Mutating a minibinder against HslJ from Hasllibacter halocynthiae

A methionine just past the end of a strand is the landmark of this site on heat shock protein HslJ. The starting binder has 63 residues. All structures and binding outcomes here are computed, and none has been measured.

Target sequence: MRYLTLAVSMALAGCAATSEGETSLVGLWTVTEIGGAAPAGEEPAELGFAEDGALSGSTGCNRVLGTWVAEGGTLNIEQPGTTMRLCAPAAMEQERRFLDIVATVETWGVEDGVLVIAGPEGTIRAVR

Starting binder: MIFIVFIFYKEYPLKFRVKSKDPEEAFKIIFKELRRFMEEEGVSKKDAKEMEKRLEEIKKEQQ

This is the structural model for those sequences.
Amino acid sequence: MRYLTLAVSMALAGCAATSEGETSLVGLWTVTEIGGAAPAGEEPAELGFAEDGALSGSTGCNRVLGTWVAEGGTLNIEQPGTTMRLCAPAAMEQERRFLDIVATVETWGVEDGVLVIAGPEGTIRAVR
Amino acid sequence: MIFIVFIFYKEYPLKFRVKSKDPEEAFKIIFKELRRFMEEEGVSKKDAKEMEKRLEEIKKEQQ
């Protein structure tokens, strides 16, 4: 006896109808998670996506310069320039994770106001 | 081919890593990125000239 279908109805109309704003990568995002860990140290990690395709970033230690292209849910980032300051070991380990994830990113999306970028080296989550 | 260029000038230690087919294209990219960095960091005109001069000297060493 399987009459559990009463709870299967999708709330499709309600969820789809509530999307009124434009979802965009463009802007400055403050990083809240790098590869499963909250950012270490006192300096923020950031990702800035300019409309002209310029990428600005901070690992929490060093600045990152690059470019980005997004189409649909895909994201590609090139990052040819970085500063080379030395920071505490935890900040340097975080920088390594940050740069590895960004260099290999494949997808992006915004989920409940949180930017998620992801690829084979991990995930970065950020808010604006 | 991968080109790696380091610029060490005062408080501006920079590394550029560019995948490019030849040195001329690589240096065009690096000059563009260096200028963007200097603008964003508010580098003085004097220091900016010296950093570009340093990069030009590095470029000439490739000849």

The binder's Phe6, Phe8, Pro13 and Lys15 surround that methionine, the target's Met84. The binder's second strand pairs with the target's backbone from Pro80 to Met84, while its first helix lies across the neighbouring sheet. Each mutant is made from the reference, the best design so far, and compared with it. Mutated positions always belong to the binder.

1. P13A changes a second-strand proline that rests on the target's Met84 and shares a backbone hydrogen bond with it. The model output is improved binding, and this mutant becomes the reference. Ala13 keeps both interactions as the binder shifts, and the binder's Arg36 gains a hydrogen bond to the target's Ser56, although some packing on the target's Leu65 and Thr83 goes. Removing the rigid ring may let the strand settle more easily.

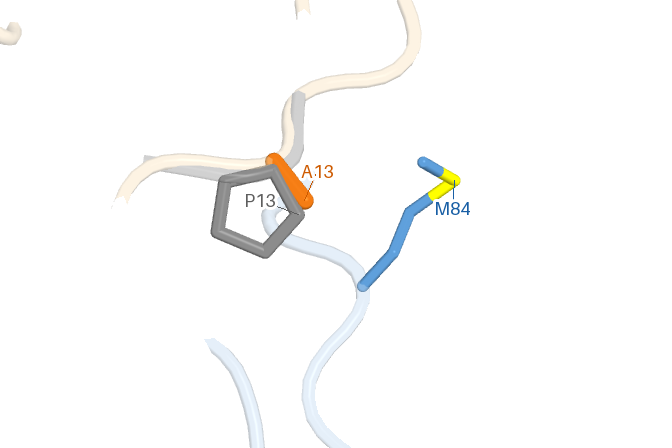
P13A beside the target's Met84, with the old side chain gray, the new one orange and target residues blue. Each close-up shows one of several predicted models, with close polar atoms joined by dashes; the text follows the consensus of the predictions, so the two can differ.

2. L14I and R36Q come together. Leu14 only grazes the target's Thr82 to Met84, while Arg36, on the first helix, touches the target's Ala54 and hydrogen bonds to Ser56 and the backbone of Leu55 and Gly66. With these mutations, the binder is predicted to bind far less strongly. No reliable complex emerges. Glutamine may be too short to replace arginine, but the isoleucine could also be responsible.

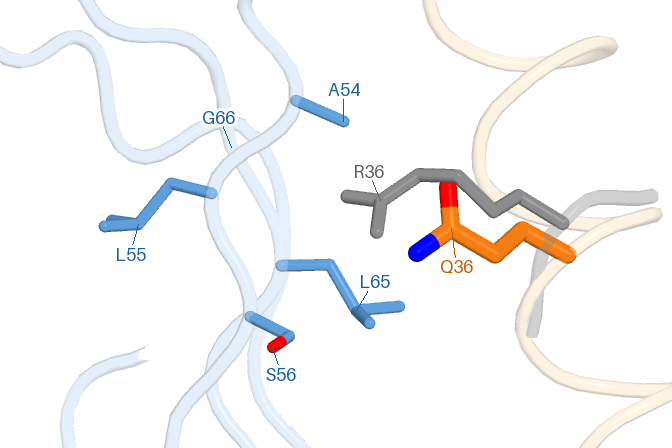
R36Q with the target's Ala54, Leu55, Ser56, Leu65 and Gly66.

3. E41Q alters a first-helix glutamate that forms a salt bridge with the target's Arg63. It is likely a setback for predicted binding. The model cannot place this mutant with confidence. Since glutamine keeps the size but drops the charge, the charge probably matters here.

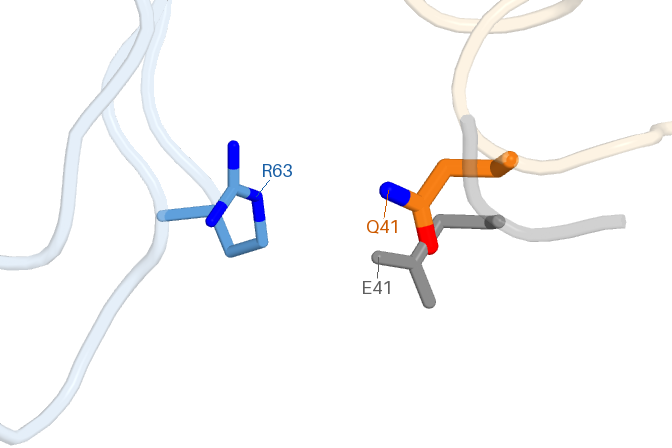
E41Q with the target's Arg63.

4. F16L and R17Q change strand neighbours: Phe16 lies against the target's Gly81, and Arg17 pairs through its backbone with the target's Pro80. If both are made, the binder is expected to bind worse. Its position becomes uncertain. Leucine may cover the flat glycine surface less well than a ring does, though the two mutations cannot be separated.

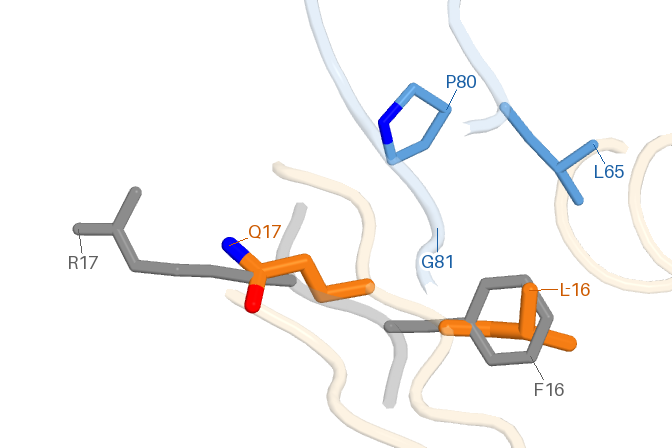
F16L and R17Q with the target's Leu65, Pro80 and Gly81.

5. E33S and K45E affect different helices. Glu33 leans on the target's Pro80, while Lys45, on the second helix, has no lasting contact. The variant probably binds more strongly, according to the model, and becomes the reference. Ser33 sits lightly over the target's Leu65, Gly66 and Thr67, and Glu45 stays clear. The binder shifts, so that its Leu14, Lys19 and Ile29 reach the target's Thr83, Gln79 and Glu78, respectively, while its Arg36 gives up its hydrogen bonds. A smaller residue 33 may let the helix reseat, but neither mutation is tested alone.

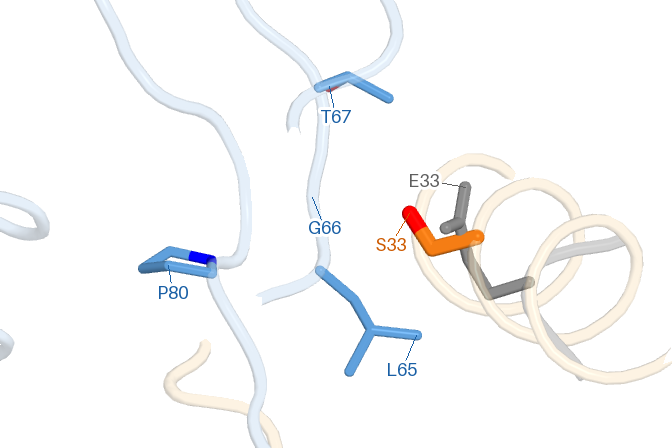
E33S with the target's Leu65, Gly66, Thr67 and Pro80.

6. I29S replaces a first-helix isoleucine that presses against the target's Thr67, Glu78 and Gln79. It greatly strengthens predicted binding and is carried forward. Ser29 hydrogen bonds to Thr67, and the binder's Lys32 and Ser33 now settle onto the target's Leu65 to Thr67 stretch. This polar patch seems to prefer a hydrogen-bonding partner to a branched hydrocarbon.

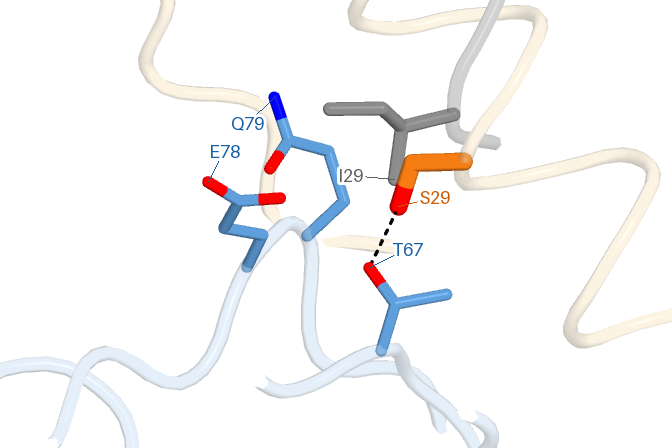
I29S with the target's Thr67, Glu78 and Gln79.

7. E40D shortens a first-helix glutamate that hydrogen bonds to the target's Ser56 and forms a salt bridge with its Arg63. The model output is essentially unaltered binding, so the reference stays. Asp40 just brushes Ser56 and makes neither bond. Perhaps the binder's Glu41 is partner enough for Arg63.

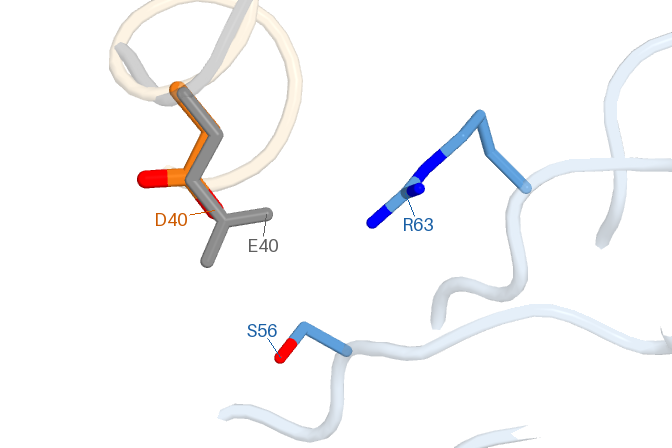
E40D with the target's Ser56 and Arg63.

8. S20T adds a methyl group to a second-strand serine that hardly reaches the target's Gln79. With this mutation, the binder is predicted to bind more strongly, making it the new reference. Thr20 has no persistent target contact, and the binder's Ser29 loses some packing on the target's Thr67. The contacts do not explain the gain, though threonine's preference for strands might.

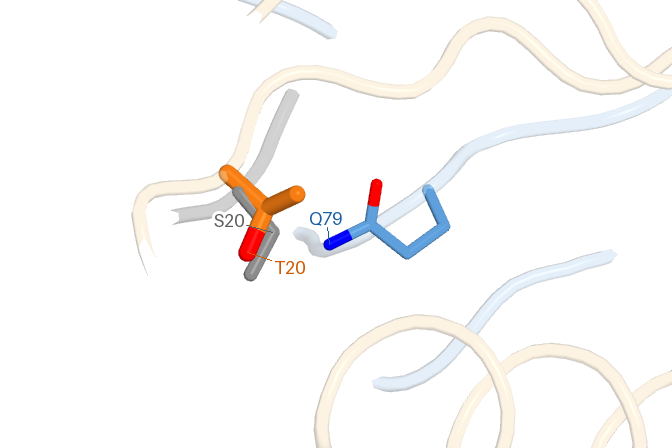
S20T with the target's Gln79.

9. F8I and R17L are combined. Phe8, on the first strand, rests on the target's Met84. Arg17, besides its backbone bond to the target's Pro80, now lies against Leu99 and forms a salt bridge with Asp100 on a target helix. The pair is likely a major setback for predicted binding. The model finds no convincing arrangement. Isoleucine offers less cover for the methionine and leucine cannot form a salt bridge, so either could be the cause.

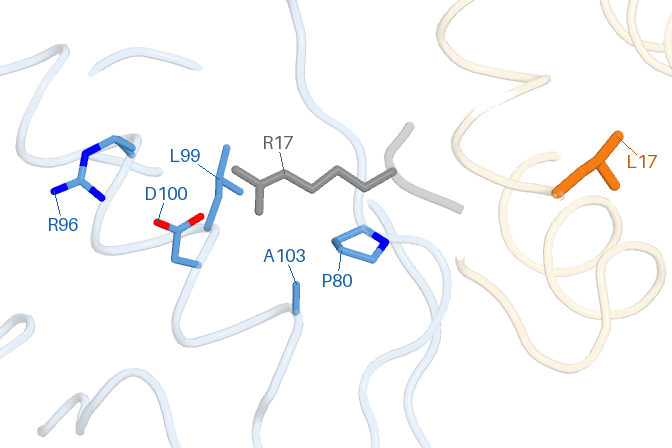
R17L, laid onto the reference's position, with the target's Pro80, Arg96, Leu99, Asp100 and Ala103.

10. A13R and T20E put charges near both ends of the second strand, where Ala13 packs and pairs with the target's Met84 and Thr20 makes no regular contact. If both are made, the binder is expected to bind worse. Arg13 preserves the Met84 interactions, and Glu20 skims the target's Gln79. These contacts give no clear reason for the decline.

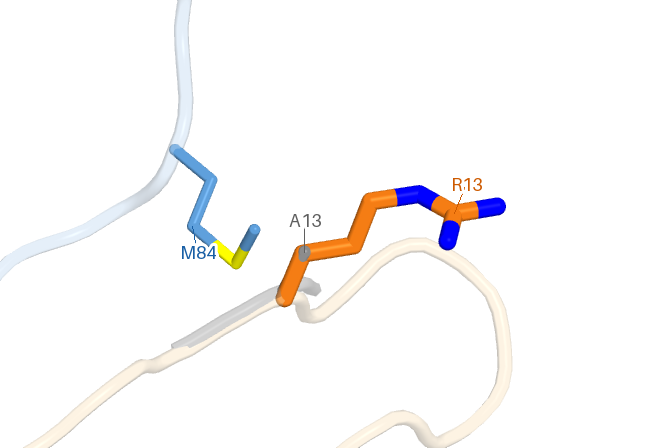
A13R with the target's Met84.

11. A13V and S33L enlarge two small residues, Ala13 against the target's Met84 and Ser33 against its Gly66. The variant probably binds far less strongly, going by the model. Both new residues keep those contacts, but the binder's Phe8 leaves Met84, its Arg17 leaves the target's Leu99, and its Lys32 loses a hydrogen bond to the backbone of the target's Asp52. Leucine may prop the helix away, although valine could contribute.

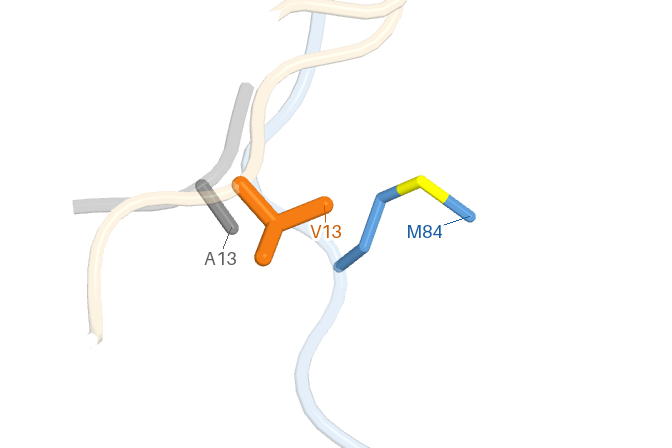
A13V with the target's Met84.

12. S29N exchanges the serine hydrogen bonded to the target's Thr67 for an amide. It leaves predicted binding about unchanged and is not kept. Asn29 touches Thr67 and hydrogen bonds to the target's Gln79 instead. Either compact polar side chain appears to suit this patch.

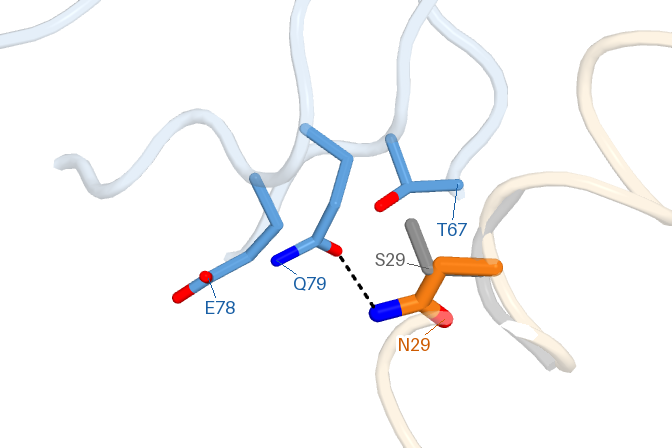
S29N with the target's Thr67, Glu78 and Gln79.

13. E40I makes Glu40, a salt-bridge partner of the target's Arg63, hydrophobic. The model output is much the same binding, and the reference stands. Ile40 makes only glancing contact with the target's Ser56, and the binder's Arg17 slips off the target's Leu99. Together with E40D, this suggests that position 40's salt bridge is dispensable.

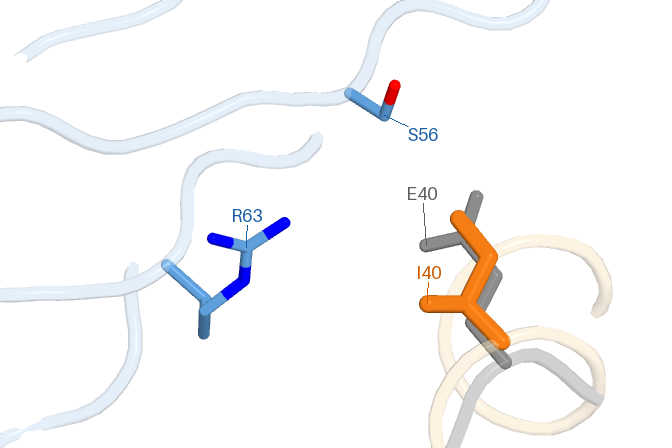
E40I with the target's Ser56 and Arg63.

14. L14Q changes a strand leucine that now nestles against the target's Leu65 and Thr83. With this mutation, the binder is predicted to bind far less strongly. It no longer docks in a trustworthy way. A polar amide is probably costly in this greasy spot, and the earlier mutant containing L14I hints that shape may matter too.

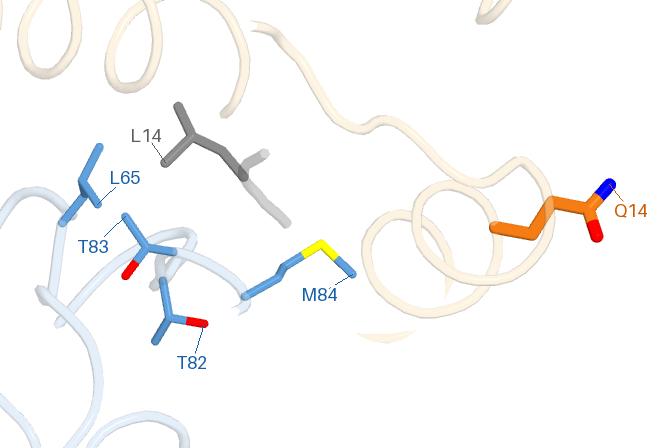
L14Q, laid onto the reference's position, with the target's Leu65, Thr82, Thr83 and Met84.

15. S33F puts an aromatic ring where Ser33 meets the target's Gly66. It is likely a large setback for predicted binding. Phe33 touches both Gly66 and Thr67, but the binder's Ser29, Ile30 and Lys32 lose interactions with the target's Thr67, Gln79 and Asp52, respectively. Bulk here seems to wedge the helix off the sheet, which also fits the mutants containing S33L and E33S.

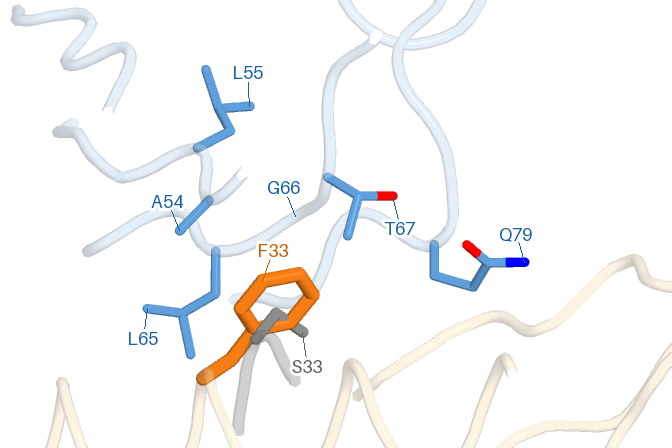
S33F with the target's Ala54, Leu55, Leu65, Gly66, Thr67 and Gln79.

16. V18I lengthens a second-strand valine in faint contact with the target's Gln79. If it is made, the binder is expected to bind worse. Ile18 stays marginal to the interface. The binder's Glu40 gains a hydrogen bond to the target's Ser56, but its Arg17 loses hold of the target's Pro80, Leu99 and Asp100. The extra carbon may nudge the strand out of place.

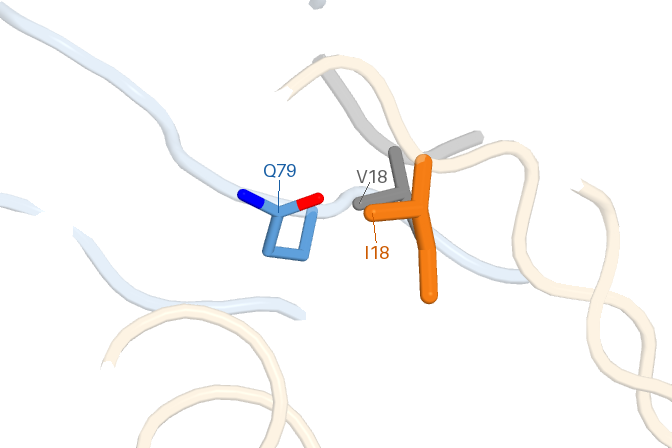
V18I with the target's Gln79.

The best design overall is mutant 8, which carries P13A, S20T, I29S, E33S and K45E. It is predicted to bind far better than the start, with a confidently modelled interface.

Final binder: MIFIVFIFYKEYALKFRVKTKDPEEAFKSIFKSLRRFMEEEGVSEKDAKEMEKRLEEIKKEQQ

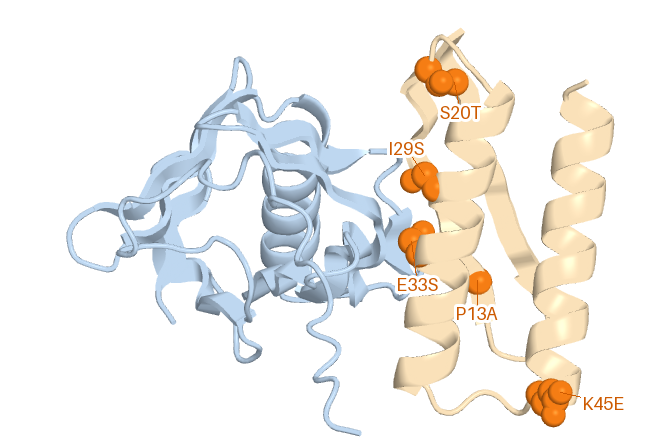
The final complex, with the target pale blue, the binder pale orange and side chains that differ from the start as orange spheres.

For this target, the predictions favor a binder strand that pairs with the backbone from Gln79 to Met84, with Phe6, Phe8, Ala13 and Lys15 enclosing the methionine. The binder's Leu14, Phe16 and Phe37 supply hydrophobic cover for the target's Leu65 and its surroundings. The binder's Arg17 reaches the target's Asp100 and its Arg36 reaches Asp52, though neither arginine is tested alone.

On the binder's helix, the predictions favor serine or asparagine at 29 beside the target's Thr67, a small residue at 33 over its Gly66, and a negative charge at 41 for its Arg63. Position 40 is tolerant, and threonine is preferred to serine at strand position 20. They argue against bulk at 33, a polar residue at 14, a neutral amide at 41 and isoleucine at 18 or 29.